# Design review of a minibinder against a Tc1-like transposase DDE domain

The binder covers a mostly helical surface formed by two stretches of the target, one near each end of its chain. Nonpolar side chains run through this patch, with charged and polar ones beside them. The target is a Tc1-like transposase DDE domain-containing protein from Clupeocephala, and the binder has 74 residues. All structures and outcomes here are computed predictions that have not been verified by measurement.

Target sequence: MKQLYRVPFQRNSDIVKEARFQYVQRIMEFEAEGAHQKFIFVDEAGFNLCEVRSRGRNIIGQRATVTVPGQRGANITMCAAISKDGVLCHIPTIGPYNTERLITFLDALKEILIPPEERGLLRPGMTLYVIIWDNVAFHHSRLVNEWFAAQPRIMMQFLPAYSPFLNPIEEFFSAWRWKVYDHRPYEQMPLLEAMNAGCLAIGAENCQGWIRHARRYFPRCIARENIQCDVDENLWHNRQERMD

Starting binder sequence: DLLAAARRAARRLLREWGFDEADYTERIELDEEYTRDRPPDTQAFGLTVTTRSGRETPFRVVLVDGRFYLKLAA

This is the structural model for those sequences.
């Protein structure tokens, strides 16, 4: 019986290395176009209380008091947006994100980024926003594409496949989970409050550091080098495991 | 002069884009061909970054409206 690791061989295929080069080239082009560009990383992550035990912590009394009916099959999903200015938007939901919930999140993010008096306007000097997220079918849906097509100041850019080291939101979710666990959540409603508190505890300086850390891979992407990720690859689980 | 300003900007931009100054040398020169085909307030410089392994990467440093930007040349 083959023991299949979840990290695919193709992390360093020629196709993926070329995609990394083109991604960095595009990011540089966004800044070189003379506009005030702001990059925003968006992603969704599930939360599972069982991870507290795998980190050597015990949640005393947790089993009896925080389990809701159907907890085994129910997931809490956080959608978040981060930039060099910090955590811009975060909306948890009970159950998986679907396209309608994602559109609601994008609308909420737009309200934060663009004041009502500026909507529909595009003038020289206005900030342009580039949403960077992974290349999954959920982010390609017709409704999502139509949402972006209607935005004069907001556009999207996909991350290259098999490249979590280029995505600073991976570090955000890792840090956020620790902060949530430290609040010792006991019920779904207290859990959602702990998840919000975890986001509020993360500052702009944290996000700036993660963005700089991801950018340290850019020279290797430009060089089309093999990249071995020294980050715990178990975070792949949040990315819908790749089946070849 | 302008070339010296472009070289200083190139070092800053390379640092912002993840390059460690200890790991490369750079050569920069005015890119008259690129500049000729652009609006008059645009100037460009060819920037070749050579790593310690000897790998060369061509960049372009572009001056637009008093600000320098970094691009991959190809």
């Amino acid at each position: 019986m083959k023991q299949l690791y979840r990290v695919p061989f193709q992390r360093n295929s020629d196709i993926v290395k070329e995609a990394r080069f083109q991604y960095v080239q595009r990011i540089m082009e966004f800044e070189a176009e003379g506009a005030h560009q702001k990059f925003i990383f968006v992603d969704e992550a599930g939360f599972n209380l069982c991870e507290v035990r795998s980190r050597g912590r015990n949640i005393i009394g947790q089993r009896a008091t925080v389990t809701v009916p159907g907890q085994r099959g129910a997931n809490i999903t956080m959608c978040a947006a981060i930039s060099k200015d910090g955590v811009l938007c975060h909306i948890p939901t009970i159950g998986p994100y679907n396209t309608e919930r994602l559109i609601t999140f994008l609308d909420a993010l737009k309200e934060i980024l663009i004041p009502p008096e500026e909507r529909g306007l595009l003038r020289p000097g206005m900030t342009l926003y580039v949403i960077i997220w992974d290349n999954v079918a959920f982010h390609h849906s017709r409704l999502v594409n139509e949402w972006f097509a209607a935005q004069p100041r907001i556009m999207m850019q996909f991350l290259p496949a098999y490249s979590p080291f280029l995505n600073p939101i991976e570090e955000f979710f890792s840090a956020w989970r620790w902060k949530v666990y430290d609040h010792r959540p006991y019920e779904q409603m207290p859990l959602l409050e702990a998840m919000n508190a975890g986001c509020l505890a993360i500052g702009a300086e944290n996000c700036q550091g993660w963005i700089r850390h991801a950018r340290r891979y850019f020279p290797r992407c430009i060089a089309r080098e093999n990249i071995q990720c020294d980050v715990d690859e178990n975070l792949w689980h949040n990315r819908q495991e790749r089946m070849d | 002069d302008l070339l010296a300003a472009a070289r200083r900007a190139a070092r800053r931009l390379l640092r912002e884009w993840g390059f460690d100054e200890a790991d490369y040398t750079e050569r920069i020169e005015l890119d008259e061909e690129y500049t000729r085909d652009r609006p008059p307030d645009t100037q460009a410089f060819g920037l070749t970054v050579t790593t310690r392994s000897g790998r060369e990467t061509p960049f372009r440093v572009v001056l637009v409206d008093g600000r320098f930007y970094l691009k991959l040349a190809a």

At the start, W17 in the binder's first helix lies against target I27, M28, E31, R215 and F218, while binder F19 covers target P219 and I222. Binder strands 3 and 4 supply the rest. F59, L70 and L72 gather around target M28, Y69 and K71 meet target A32, and R55 forms a salt bridge with target E225.

1. With E16M/K71Y, predicted binding is greatly weakened relative to the starting design. Before the edits, binder E16 in helix 1 grazes target R215, and K71 in strand 4 rests on target A32. Both lose their charge, but the mutant cannot be placed reliably on the target, so contacts do not show which edit matters. The starting design stays.

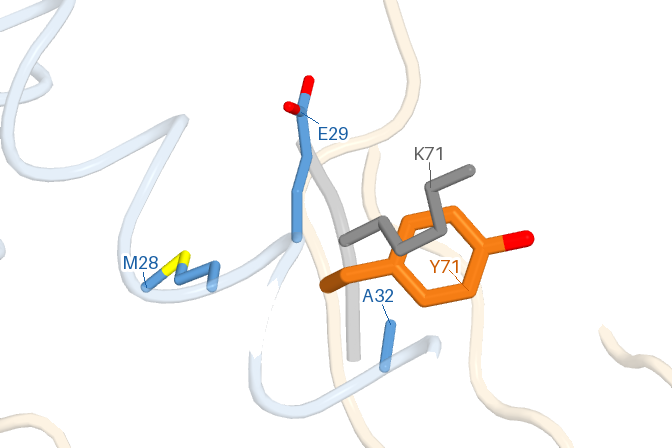
K71Y near target M28, E29 and A32, with the old side chain gray, the new one orange and target residues blue. Throughout, dashed lines are the polar contacts of just the one model drawn; the text follows the consensus of the predictions, so the two can differ.

2. The F19L/Y69W/L70V/A74N mutant is dropped, as it is predicted to bind far worse than the starting design. It shrinks binder F19, in the loop over target P219 and I222, and L70, on strand 4 against target M28. It also enlarges binder residues 69 and 74. Lost nonpolar packing is a plausible cause, but no dependable pose emerges to check this.

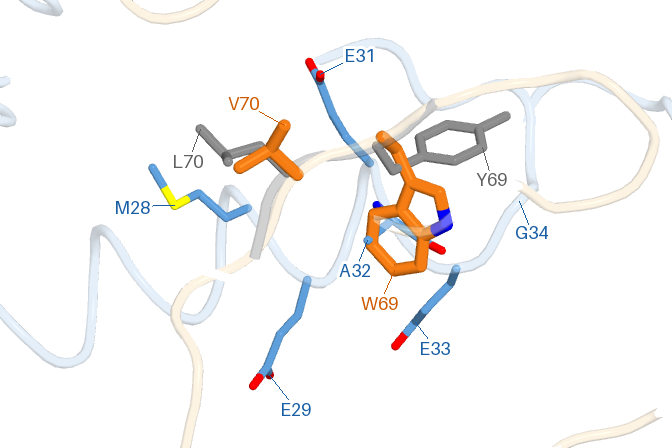
Y69W/L70V overlaid on the earlier design's pose, near target M28, E31, A32 and G34.

3. G18A/T57S/Y69R is expected to leave the binder less able to bind than the starting design, and is set aside. In the binder's loop, A18 settles against target R216 and P219, which glycine only brushes. On strand 3, S57 stays marginal to target I222. R69 keeps the tyrosine's contact with target A32 but loses E31. Added contact in the loop evidently does not guarantee a better design.

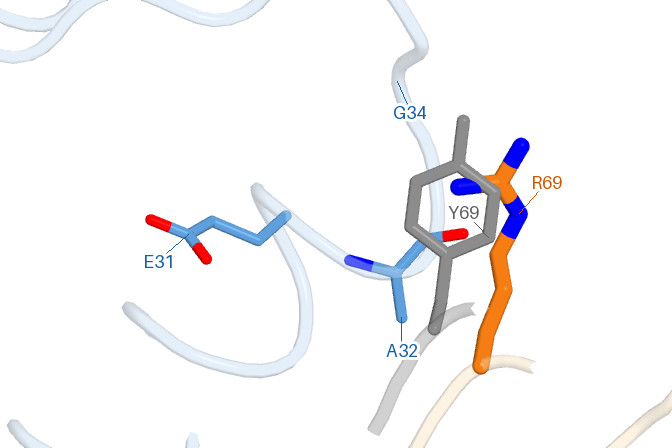
Y69R beside target E31, A32 and G34.

4. After W17N, the binder is predicted to hold the target more tightly than the starting design does, and this mutant becomes the best design so far. The tryptophan's broad packing gives way to a small amide that hydrogen-bonds to target R215 and still touches F218. With charged target residues E31 and R215 nearby, this helix position may suit a compact polar group better than a large nonpolar ring.

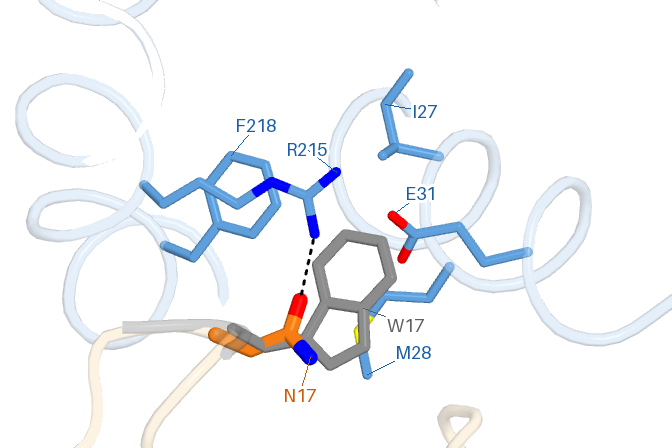
W17N among target I27, M28, E31, R215 and F218.

5. With S53R, predicted binding is essentially unchanged relative to the best design so far. Neither serine nor arginine at this binder loop position keeps up any contact with the target. The added charge has no partner in this model, and the edit is not kept.

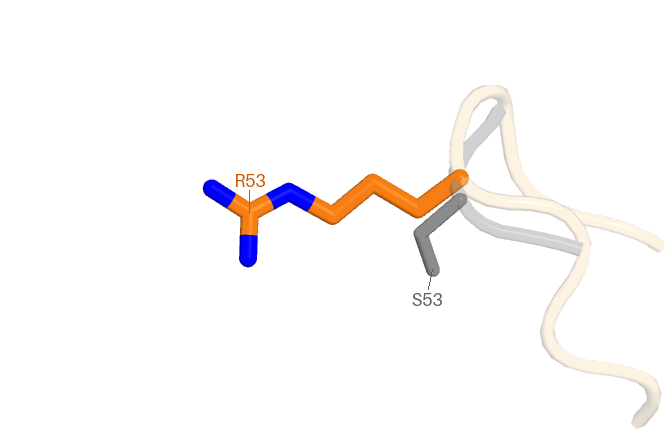
S53R, with no target residue close enough to be drawn.

6. The F19M/T57W/K71R mutant is rejected, with computed binding far worse than that of the best design so far. It removes the binder's ring over target P219 and I222 and puts a bulky tryptophan where T57 only skims I222. It also alters K71, which now forms a salt bridge with target E29. Arginine preserves that charge, so disturbed packing seems likelier, although the mutant's placement is too uncertain to tell.

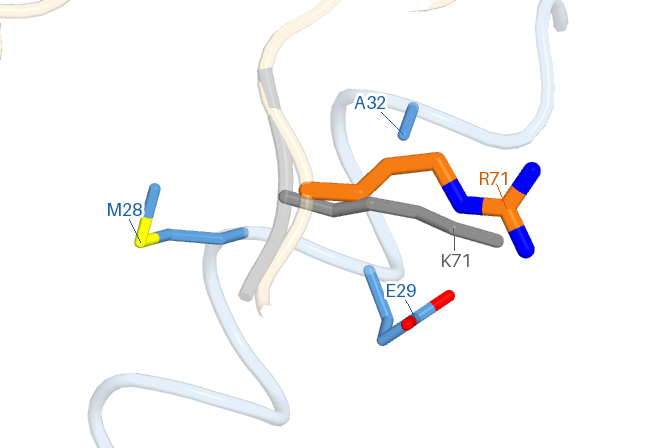
K71R overlaid on the earlier design's pose, near target M28, E29 and A32.

7. F19Y/Y69E is expected to make the binder less able to bind than the best design so far, and is not kept. Binder Y19 still covers target P219 and I222, but brings a hydroxyl to a nonpolar spot. E69 retains target A32 while giving up the tyrosine's contacts with E31 and G34. Its negative charge may also be unwelcome beside target E31. Either edit could be responsible.

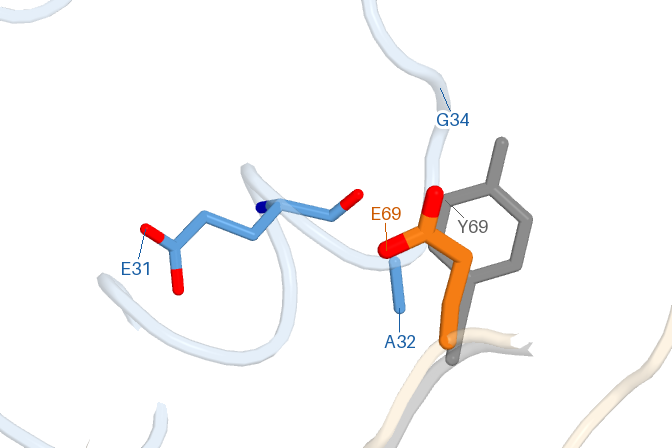
Y69E beside target E31, A32 and G34.

8. After N17F/R55M/L72V, the modelled hold on the target is far looser than that of the best design so far, which stays. Binder F17 lies against target M28, E31 and F218 but cannot hydrogen-bond to R215, and M55 hardly reaches target A223. On strand 4, L72 spans target F21, Q25, M28 and I222, whereas the shorter valine keeps only F21. The backbone hydrogen bond from binder A74 to target Q25 also disappears. Any of these losses may contribute.

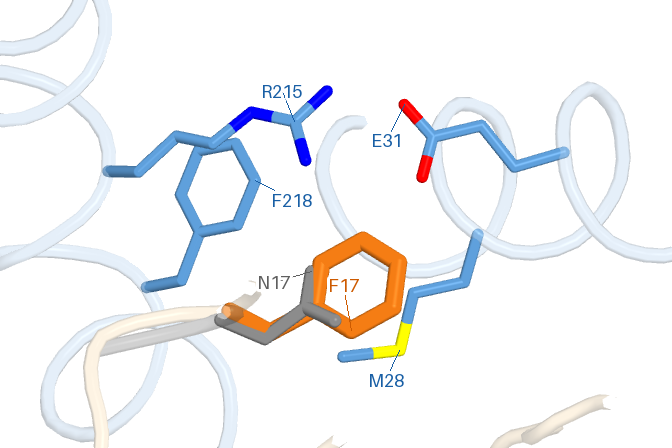
N17F among target M28, E31, R215 and F218.

9. With E16N/F59M/R67L/Y69N, predicted binding is weakened relative to the best design so far, and the edits are discarded. On binder strand 3, methionine loses the hold that F59 has on target M28 and I222. N69 keeps only target A32, and binder A74 loses its bond to target Q25. Binder positions 16 and 67 make little or no contact either way, so the missing aromatic rings are plausible suspects.

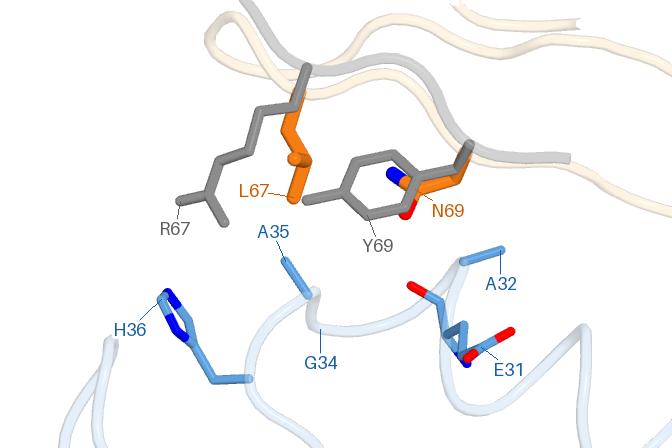
R67L/Y69N near target E31, A32, G34, A35 and H36.

10. The R55T mutant brings no clear predicted gain or loss against the best design so far, and is not adopted. The shorter side chain on strand 3 lets go of target A223. Elsewhere, binder T57 settles onto target I222 and A74 loses its bond to target Q25. These shifts may offset each other, or the arginine may contribute little here.

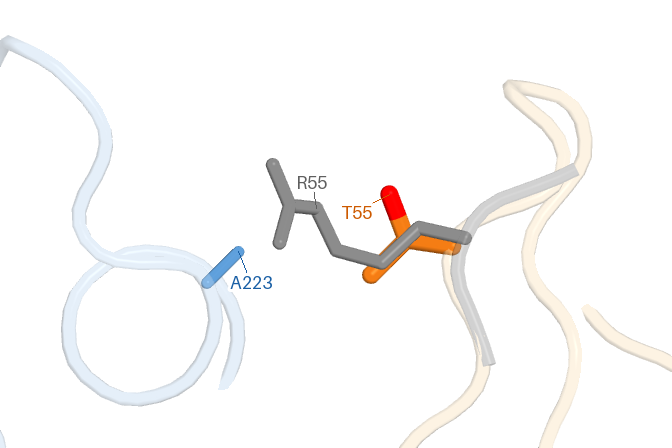
R55T beside target A223.

11. F19Y/F59Y/L70P/A74F is expected to leave the binder far less able to bind than the best design so far, and is dropped. It adds hydroxyls to the binder's rings against target I222 and enlarges the terminal alanine near target Q25. Proline replaces the leucine on target M28 and, lacking a backbone NH, may disrupt strand 4. No reliable bound structure is available to separate these effects.

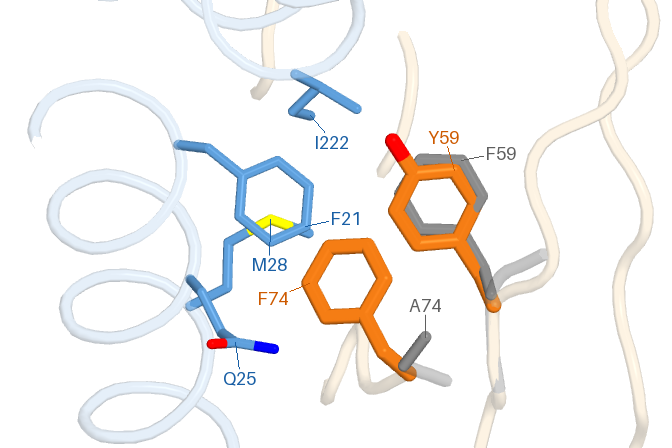
F59Y/A74F overlaid on the earlier design's pose, near target F21, Q25, M28 and I222.

12. After T57S/A73L, the binder is predicted to grip more tightly than the best design so far, and both edits join W17N. Binder S57, like threonine, only brushes target I222. In the terminal loop, L73 just reaches target F21 and Q25, where alanine has no lasting contact. The backbone hydrogen bond to target Q25 moves from binder A74 to L72, and N17 gains contact with target M28. This suggests a subtle reseating, though neither edit is tested alone.

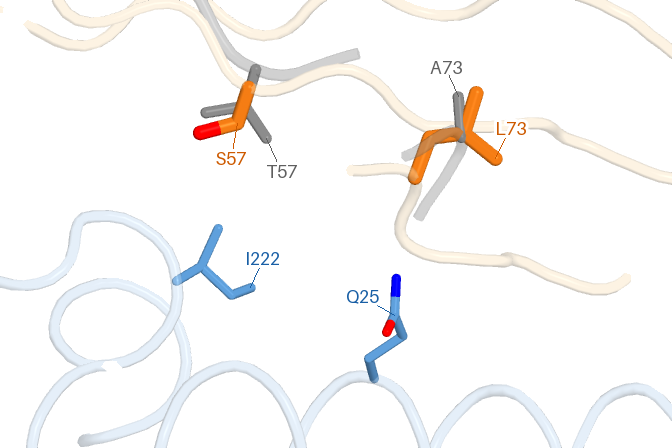
T57S/A73L with target Q25 and I222.

13. With T42A/S53R/R55T/A74S, predicted binding improves on the best design so far, and all are carried forward. Binder R53 forms a salt bridge with target E225, while T55 rests on target A223 without the former arginine's hydrogen bond to its backbone. Binder residue 42 stays off the interface, and 74 stays at its fringe. S53R and R55T are each neutral alone in an earlier background, so shortening residue 55 may help R53 reach the acidic side chain, though the other edits could matter too.

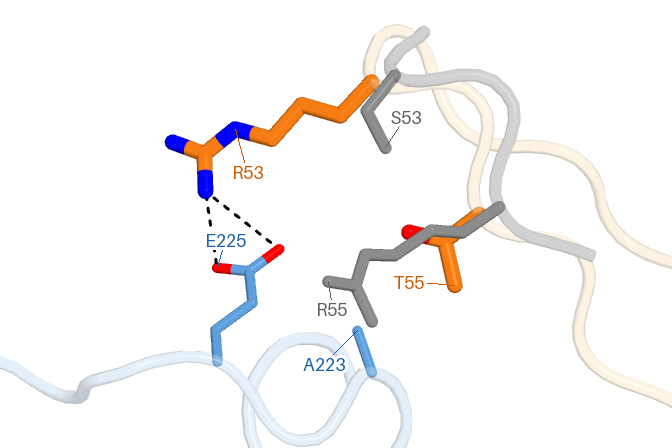
S53R/R55T with target A223 and E225.

14. The G18W/F19Y/S74L mutant is discarded, being predicted to bind far worse than the best design so far. Binder G18 lies close to target R215, R216 and P219, where tryptophan could crowd the interface or strain the loop. The neighbouring F19 again gains a hydroxyl, and the peripheral S74 turns nonpolar. With no trustworthy pose for the mutant, the cause remains open.

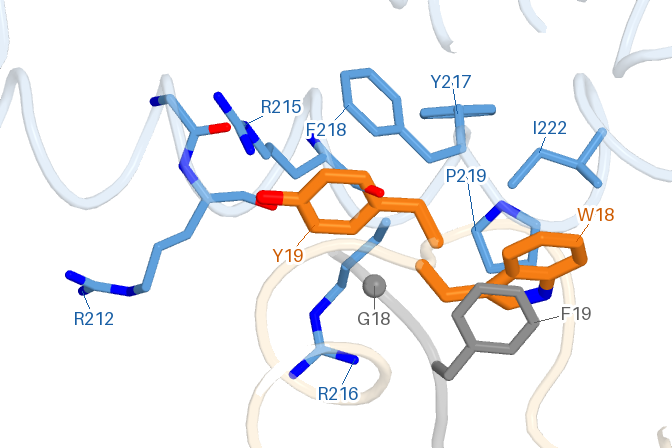
G18W/F19Y overlaid on the earlier design's pose, near target R215, R216, P219 and I222.

15. N17H/D37Q/K71Y is expected to leave the binder about as able to bind as the best design so far, and is not kept. Binder H17 stays on target M28 and F218 and hydrogen-bonds to E31 in place of R215, consistent with a polar residue suiting this site. Y71 extends from target A32 to E33, while residue 37 in helix 2 makes no contact. Binder L72 gains target M28 as Y69 loses target E31, so the exchanges may cancel.

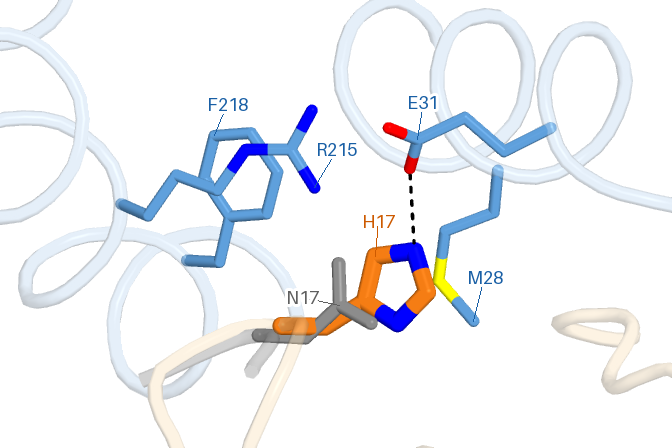
N17H among target M28, E31, R215 and F218.

16. After Y69R, the modelled hold is about as tight as that of the best design so far, which stays. Arginine keeps target A32 and loses E31, while binder L72 gains target M28. The tyrosine ring therefore seems dispensable here. This hints that the loss in mutant 3 involves its other edits, although the background differs.

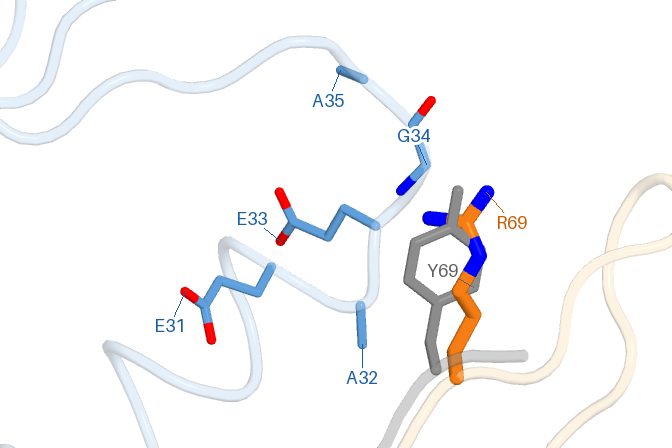
Y69R near target E31, A32, E33, G34 and A35.

17. The D20R/Y69R/K71Y mutant is kept, as it is predicted to bind better than the best design so far. Binder Y71 retains the lysine's contact with target A32 and adds packing and a hydrogen bond with E33. R69 rests on target A32 but loses E31, R67 now hydrogen-bonds to the A32 backbone, and L72 gains target M28. Binder loop residue 20 makes no contact before or after, though its reversed charge might complement the acidic target residues from a distance. Y69R is neutral alone and K71Y brings no gain in earlier combinations, so the credit belongs to the set.

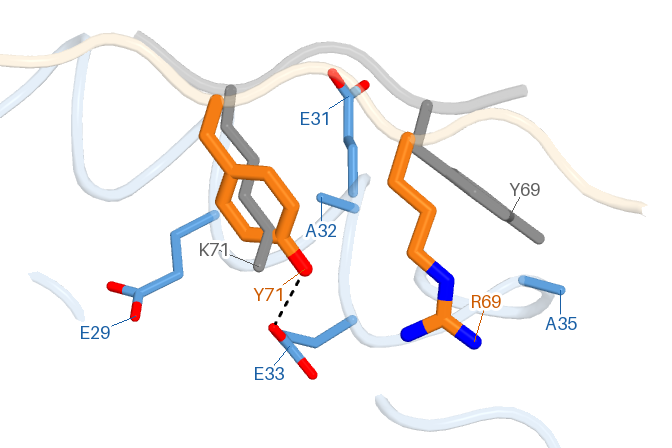
Y69R/K71Y near target E29, E31, A32, E33 and A35.

The best design overall is mutant 17, which is predicted to bind far better than the start and has a confidently modelled interface. It carries W17N/D20R/T42A/S53R/R55T/T57S/Y69R/K71Y/A73L/A74S.

Final binder sequence: DLLAAARRAARRLLRENGFREADYTERIELDEEYTRDRPPDAQAFGLTVTTRRGTESPFRVVLVDGRFRLYLLS

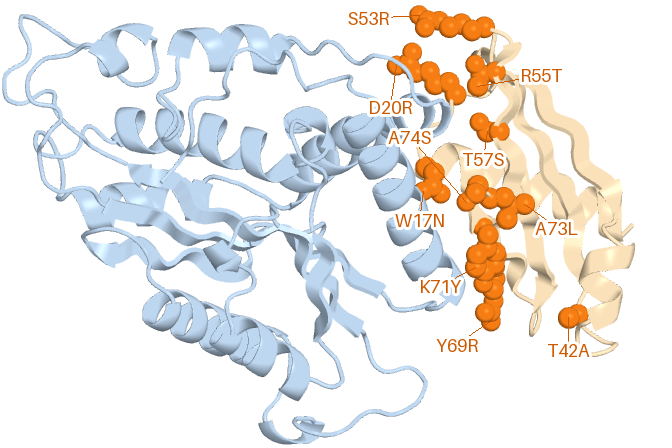
The whole final complex, with the target pale blue, the binder pale orange and side chains that differ from the start as orange spheres.

The predictions favor a nonpolar centre over target F21, M28, P219 and I222, supplied by binder F19, F59, L70 and L72. Every mutant that alters one of these phenylalanines or leucines fares worse, although each also carries other edits. Beside that centre, binder position 17 favors a compact hydrogen-bonding side chain. Asparagine facing target R215 is the only gain traced to a single edit, and histidine appears tolerated.

At the edges, the predictions favor polar partners introduced in combination. Binder R53, accompanied by T55, pairs with target E225, while binder Y71 and R67, alongside R69, hydrogen-bond to target E33 and the A32 backbone. The binder's L72 backbone pairs with target Q25 once S57 and L73 are present. On the weaker evidence of combined edits, the things to avoid in the binder are bulky residues at 18 or 57, a nonpolar ring at 17, an acid at 69, proline in strand 4, and smaller or more polar replacements for the central phenylalanines and leucines.